Substitutions in a nanobody against a DUF7734 protein

A surface that mixes greasy and polar groups poses a chemical problem: a binder must cover the first without stranding the second away from water. On this DUF7734 domain-containing protein from Cyanophyceae, the site spans strands and loops where leucines, prolines and aromatic rings lie among hydroxyls and charges.

Target sequence: MTTPQERLENYSRSRPREVLRLTVRDSEGEGEILVYKGFTSSLSRATAFDPDVPVLEPDTEILWVDRIQAPYQPQSIQYLEQHLSWVEFSQRLEQAGF

Starting nanobody (VHH): EVQLVESGGGVVQPGGSLRLSCAASGFTFSSYFMSWVRQAPGKGPEWVSSIFARGGVAMYADSVKGRFTISRDNSKNTLYLQMNSLRPEDTALYYCAKDGGSLEEAPRSSQGTLVTVSS

The predicted pose of the binder on its target:
């Protein structure tokens, strides 16, 4: 099964003018993650020290997905869509073949 | 303690080049999304460029795209900004920032490095 991170990266690779911003929650609280051109990076936190650990670990909850017109400009964000639930966005990914 | 120390600024004629450096300490540099922010006299902070922790993925403000190149050397804990084809409107105090943090916080966290482009 393709992981959420792999699905999001595939989407972003085919949509190089979009940046996805994920609001996530784990045992340490909420964080933000960017997905762009097939790469994933935590916006405000270190990822795990081990490079073999994915940025989106299996027990990390995706709360919201924002679709942003690239580039990601912290104080001039050009939203295409904002505050999509993971269930909603995941269904779109599946319907589009991701 | 997180410390970011910028250097490489100076006075240069229009069309000139400069390379800025940002020496980082007090955190695991290679794990963080890093940015350059600038503040021109009498203006608010302006985002310039960002680079992902891995993959070499970079983003640029439209005003600098094609002229500026962000890069990092994780073995030296150093962020760089190569600035080519400089214009008078690039005159500003330049700061680096850890993560995609507040544009307001970068000027408060360090002294920055001054770039003056004038004929």
């Amino acid at each position: 099964m393709t992981t959420p991170q792999e699905r999001l990266e595939n989407y972003s690779r085919s949509r190089p003018r979009e940046v996805l911003r994920l609001t996530v929650r784990d045992s340490e609280g909420e964080g933000e993650i960017l997905v762009y051109k097939g790469f994933t990076s935590s916006l405000s936190r270190a990822t795990a020290f081990d490079p073999d650990v994915p940025v989106l670990e299996p027990d990390t909850e995706i709360l919201w997905v924002d679709r942003i017109q690239a580039p990601y400009q912290p104080q001039s964000i050009q939203y295409l869509e904002q505050h999509l639930s993971w269930v909603e966005f995941s269904q779109r990914l599946e319907q589009a073949g991701f | 303690e997180v410390q970011l120390v910028e250097s490489g600024g100076g006075v240069v004629q229009p069309g000139g080049s400069l390379r800025l450096s940002c020496a980082a300490s007090g955190f695991t540099f290679s794990s963080y999304f890093m940015s350059w922010v600038r503040q021109a006299p009498g203006k608010g902070p302006e985002w310039v460029s960002s680079i992902f922790a891995r993959g070499g993925v970079a983003m640029y403000a439209d005003s600098v795209k094609g002229r500026f190149t962000i890069s990092r050397d994780n073995s030296k804990n150093t962020l760089y900004l190569q600035m080519n084809s400089l214009r008078p409107e690039d005159t500003a105090l330049y700061y680096c920032a850890k993560d995609g943090g507040s544009l307001e916080e970068a000027p408060r966290s360090s002294q920055g490095t001054l770039v003056t482009v004038s004929s």

All structures and binding effects here are computed predictions, not measurements. Numbering is sequential along each chain and follows no antibody scheme. Each step makes one substitution in the incumbent, the best binder so far.

Q: Should F33D be considered a predicted gain-of-binding variant?

A: No, it is predicted to lose a great deal of binding. The binder's F33 rests against target L34 and L43. Aspartate trades those contacts for a hydrogen bond to target S41, and binder F52 loses touch with target T40. A charge probably makes a poor neighbour for the leucines. The starting design remains the incumbent.

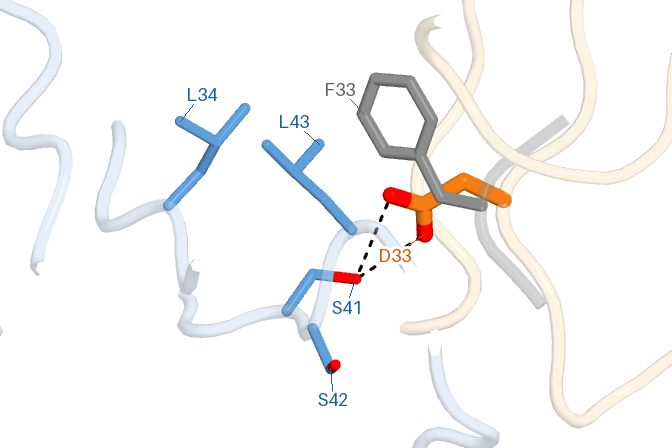
F33D, with the old side chain gray, the new one orange, and target L34, S41, S42 and L43 blue. In every panel, a dashed line is a polar contact in that particular model; a bond that most other predictions lack is treated as absent in the text.

Q: Predict the direction in which F33T shifts affinity.

A: Downward; affinity likely drops, so F33 stays. Threonine also gives up the leucines to bond with target S41. Binder W47 and L103 gain contacts with target Q75 and P74, respectively, but the F52 contact with target T40, the M59 contact with target P71 and the G100 backbone bond to target L43 disappear. Charge alone evidently cannot explain the trouble at this position.

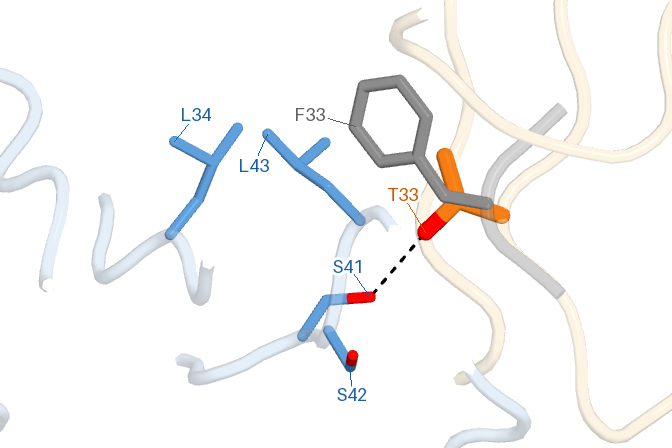
F33T beside target L34, S41, S42 and L43.

Q: Could you say whether D99K is expected to favour binding?

A: No, it is predicted to be unfavourable. The binder's D99 sits against target loop residue S44, whereas lysine only grazes S44 and L43. The longer, oppositely charged side chain may fit this spot poorly. D99 is retained.

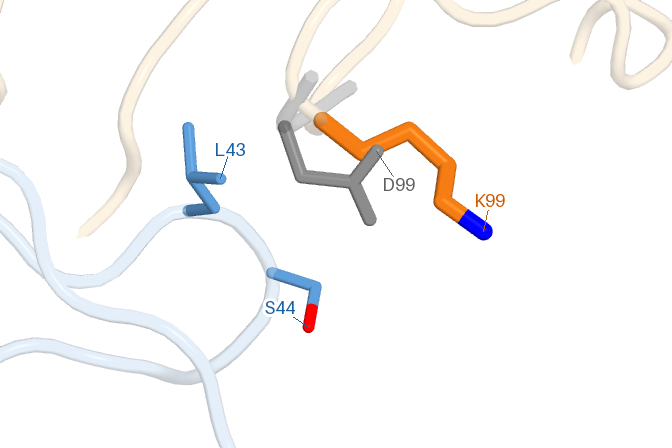
D99K near target L43 and S44.

Q: Characterise the modelled effect of F52N on binding.

A: Very unfavourable: predicted binding suffers greatly. The binder's F52 lies across target strand residues L34, Y36, F39, T40 and S41. With asparagine, no reliable binding arrangement emerges, perhaps because a small polar amide cannot replace the ring's broad nonpolar face. The incumbent stands.

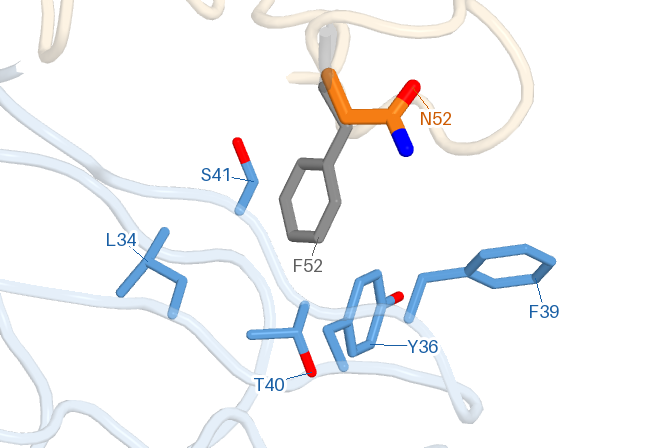
The F52N variant laid onto the earlier design's pose, with target L34, Y36, F39, T40 and S41.

Q: Is F33N predicted to strengthen the binder's hold?

A: No, computed binding gets weaker. Asparagine likewise exchanges the leucine contacts for a bond to target S41, and binder F52 again loses target T40. A new bond from binder S31 to the target's T47 backbone and a contact from binder D99 to target L43 do not compensate. Covering the leucines appears to be worth more than bonding to S41, and F33 is kept.

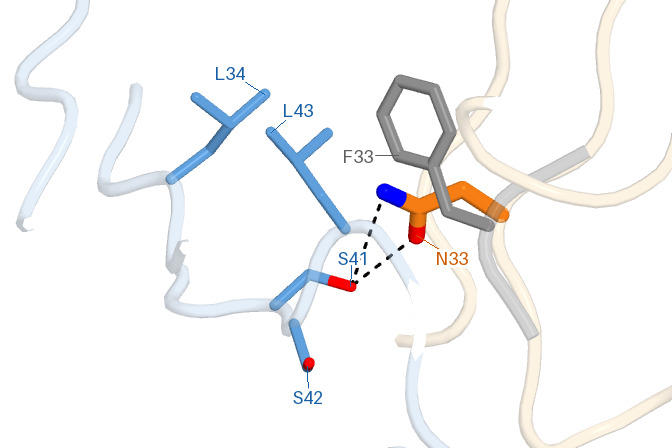
F33N with target L34, S41, S42 and L43.

Q: Rank G55F against the incumbent: which is expected to bind more strongly?

A: Neither; they look about equivalent in the prediction. The binder's G55 scarcely reaches target F39, while phenylalanine settles against F39 and P51, and binder S31 gains a bond to the target's T47 backbone. The added contacts bring no clear benefit, possibly because giving up glycine's backbone freedom has a cost. G55 stays.

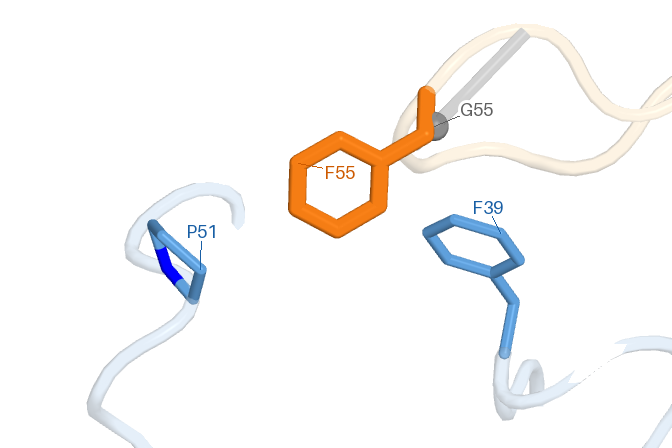
G55F beside target F39 and P51.

Q: Should F52V count as a predicted gain-of-binding variant?

A: No, predicted binding falls sharply, and F52 remains. The ring's spread over the target strands gives way to a complex that cannot be modelled with confidence. Valine is nonpolar but short and branched, which suggests that greasiness alone is insufficient here.

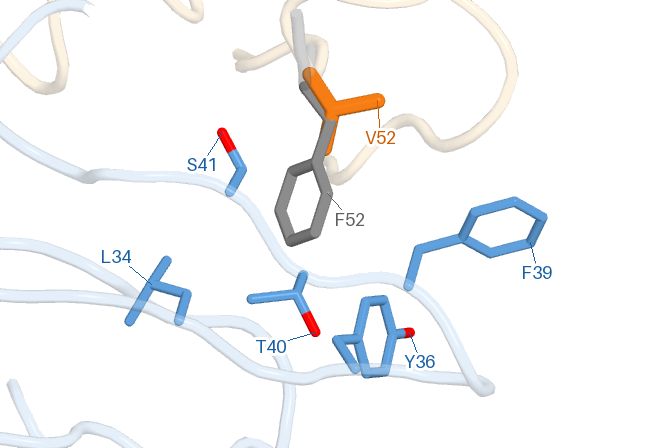
The F52V variant laid onto the earlier design's pose, with target L34, Y36, F39, T40 and S41.

Q: Predict which way E105P moves affinity.

A: Upward; affinity likely rises, and this variant becomes the incumbent. Neither glutamate nor proline at binder position 105 makes lasting contact with the target. Elsewhere, binder D99 gains a hydrogen bond to target S44, and binder L103 meets target P74. Proline restricts the backbone and may steady the loop carrying these residues, although removing a charge could also matter.

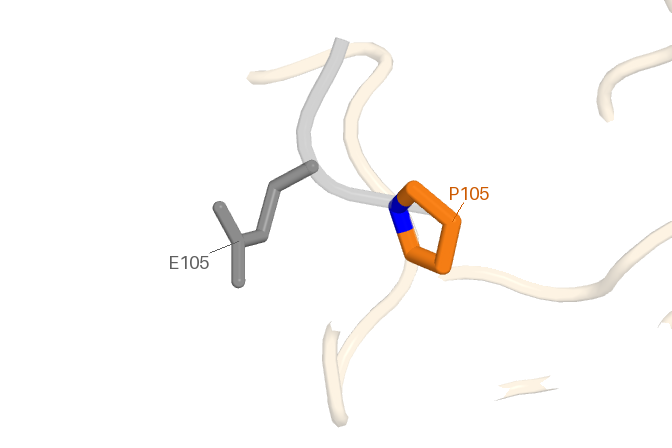
E105P, with the old binder laid onto the new pose and no target residue close enough to draw.

Q: Would you expect F52I to be favourable for binding?

A: No, it is predicted to be strongly unfavourable. Where the binder's phenylalanine meets target Y36, F39 and their neighbours, isoleucine yields no trustworthy placement. It is bulkier than valine but still branched, so a flat aromatic face may be what matters. F52 is retained.

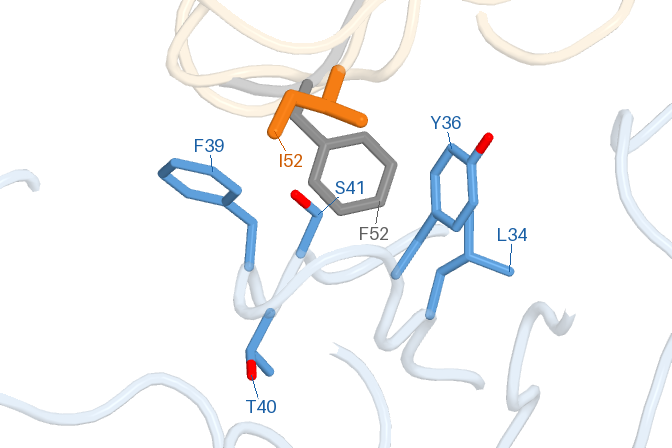
F52I among target L34, Y36, F39, T40 and S41.

Q: Characterise the computed effect of D99S on binding.

A: Unfavourable: predicted binding suffers badly, so D99 stays. The incumbent's aspartate hydrogen-bonds to target S44, while serine merely brushes target L43. Since lysine also fares poorly, aspartate's particular length and charge may suit this spot or support the binder's own loop.

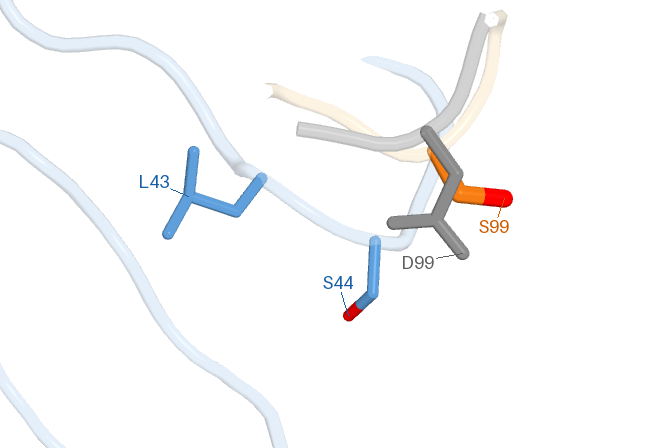
D99S near target L43 and S44.

Q: Does F52Y strengthen the binder's modelled grip?

A: No, predicted binding gets much weaker. Tyrosine preserves the ring that covers the target strands, yet the binder can no longer be placed reliably. Its added hydroxyl may lack room or a bonding partner, though there are no dependable contacts to confirm this. The incumbent is unchanged.

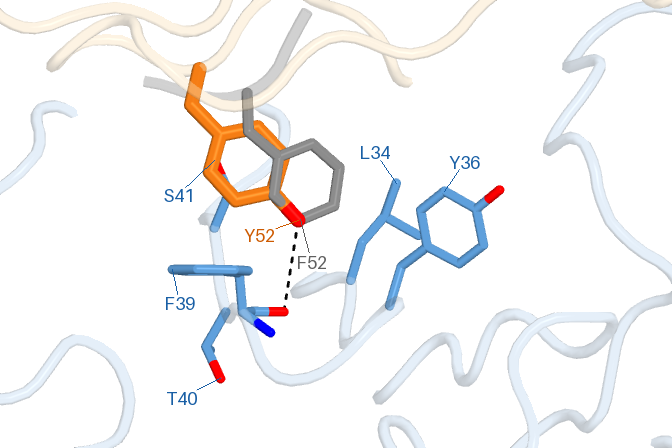
F52Y among target L34, Y36, F39, T40 and S41.

Q: Rank M59W against the incumbent: which has the stronger predicted binding?

A: The incumbent, by a wide predicted margin. The binder's M59 nestles against target Y36, P71 and Y72, bridging a strand and a loop. With tryptophan, the binding arrangement is uncertain. Its large, rigid rings may not fit where flexible methionine does, and M59 stays.

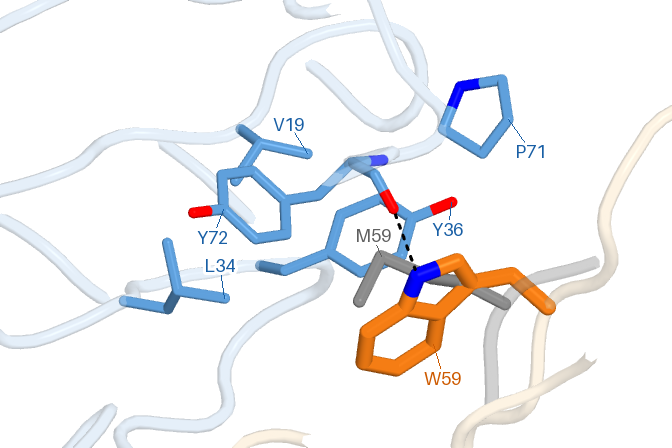
M59W with target V19, L34, Y36, P71 and Y72.

Q: Is M59V expected to be a gain-of-binding variant?

A: No, the computed loss of binding is large. Methionine's contacts with target Y36, P71 and Y72 again give way to an uncertain complex. With both a larger and a smaller nonpolar residue losing, reach and flexibility together seem important. M59 is kept.

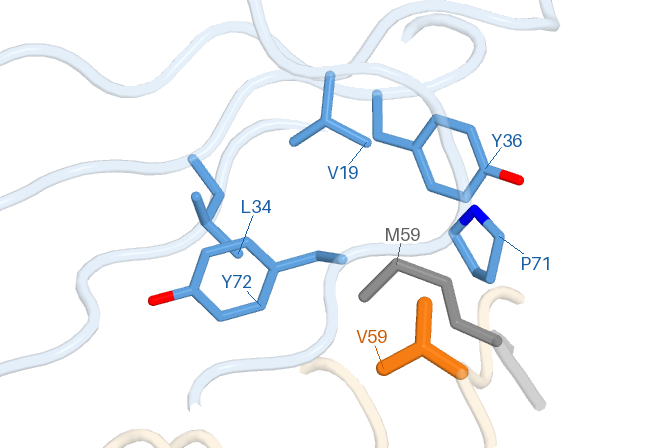
M59V with target V19, L34, Y36, P71 and Y72.

Q: Predict the direction in which G101S shifts affinity.

A: Upward; affinity is expected to rise. The binder's G101 only skims target S44 and Y72, whereas serine hydrogen-bonds to S44. A small polar side chain plausibly engages this loop without crowding it. G101S joins E105P in the incumbent.

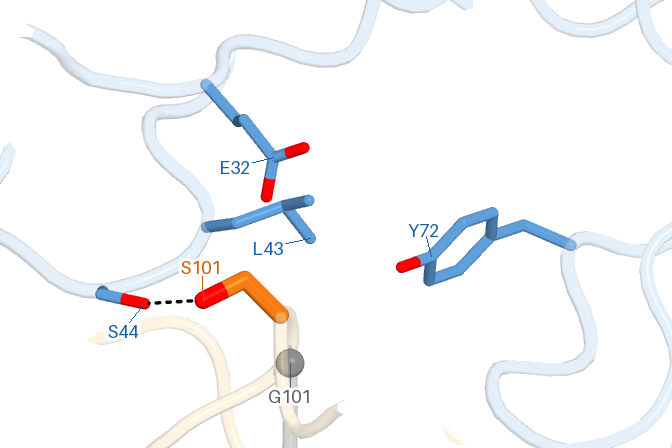
G101S beside target E32, L43, S44 and Y72.

Q: Could you say whether F29V is predicted to favour binding?

A: Yes, the prediction is favourable, and V29 is carried forward. Neither residue at binder position 29 touches the target consistently. Binder A53 gains a backbone hydrogen bond to target S41, and binder V57 reaches target K37. Meanwhile, binder S31 leaves target A46, and binder D99 and S101 no longer bond to target S44. The smaller side chain may let the binding loops resettle, but this mixed exchange does not fully explain the gain.

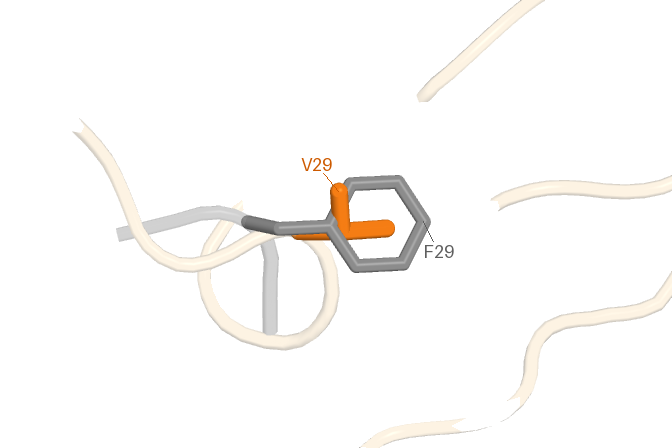
F29V, with no target residue close enough to draw.

Q: Characterise the expected effect of S101D on binding.

A: Neutral: predicted binding is essentially unaltered. In this incumbent, S101 lies only loosely against target E32, L43, Y72 and P74. Aspartate forms a hydrogen bond to Y72 but brings its negative charge close to that of E32, and the effects may cancel. S101 stays.

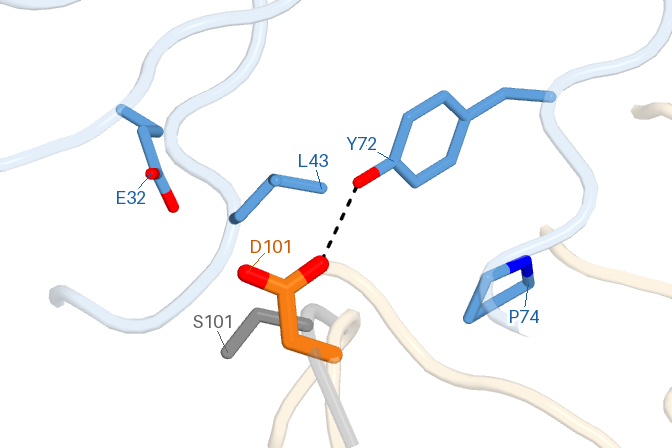
S101D beside target E32, L43, Y72 and P74.

The best design overall combines F29V, G101S and E105P. It is predicted to bind far better than the start, and its interface is modelled with confidence.

Final sequence: EVQLVESGGGVVQPGGSLRLSCAASGFTVSSYFMSWVRQAPGKGPEWVSSIFARGGVAMYADSVKGRFTISRDNSKNTLYLQMNSLRPEDTALYYCAKDGSSLEPAPRSSQGTLVTVSS

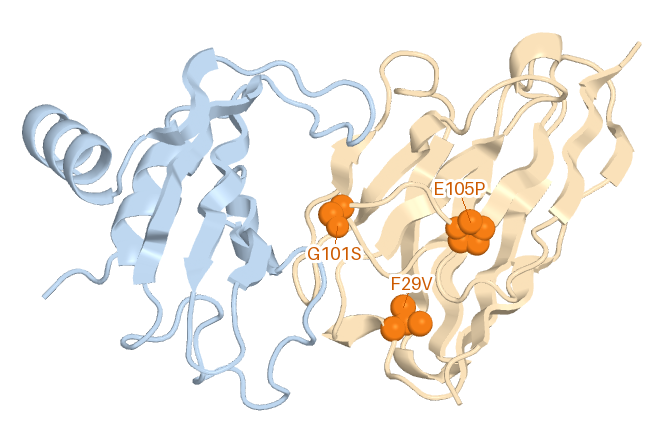
The whole final complex, with the target pale blue, the binder pale orange, and the side chains changed by F29V, G101S and E105P as orange spheres.

The predictions favour a closely fitted nonpolar core: binder F52 across the target strands around Y36 and F39, F33 over target L34 and L43, and flexible M59 between target Y36, P71 and Y72. Around it, binder W47 and L103 cover the target loop from P71 to Q75, V57 meets target Y36, K37 and F39, and Y32 lies along target S44 to A46. Binder S31, A53, R54 and G100 add hydrogen bonds involving backbone atoms.

Beyond that core, the predictions favour valine at binder position 29 and proline at 105, both probably acting indirectly, and a small polar residue at 101, where aspartate does about as well as serine. Aspartate beats lysine and serine at 99, although its bond to target S44 is absent from the final model. Extra aromatic bulk at 55 offers no clear gain. The predictions argue against small polar residues at 33, tryptophan or valine at 59, and every tested replacement of F52, even tyrosine.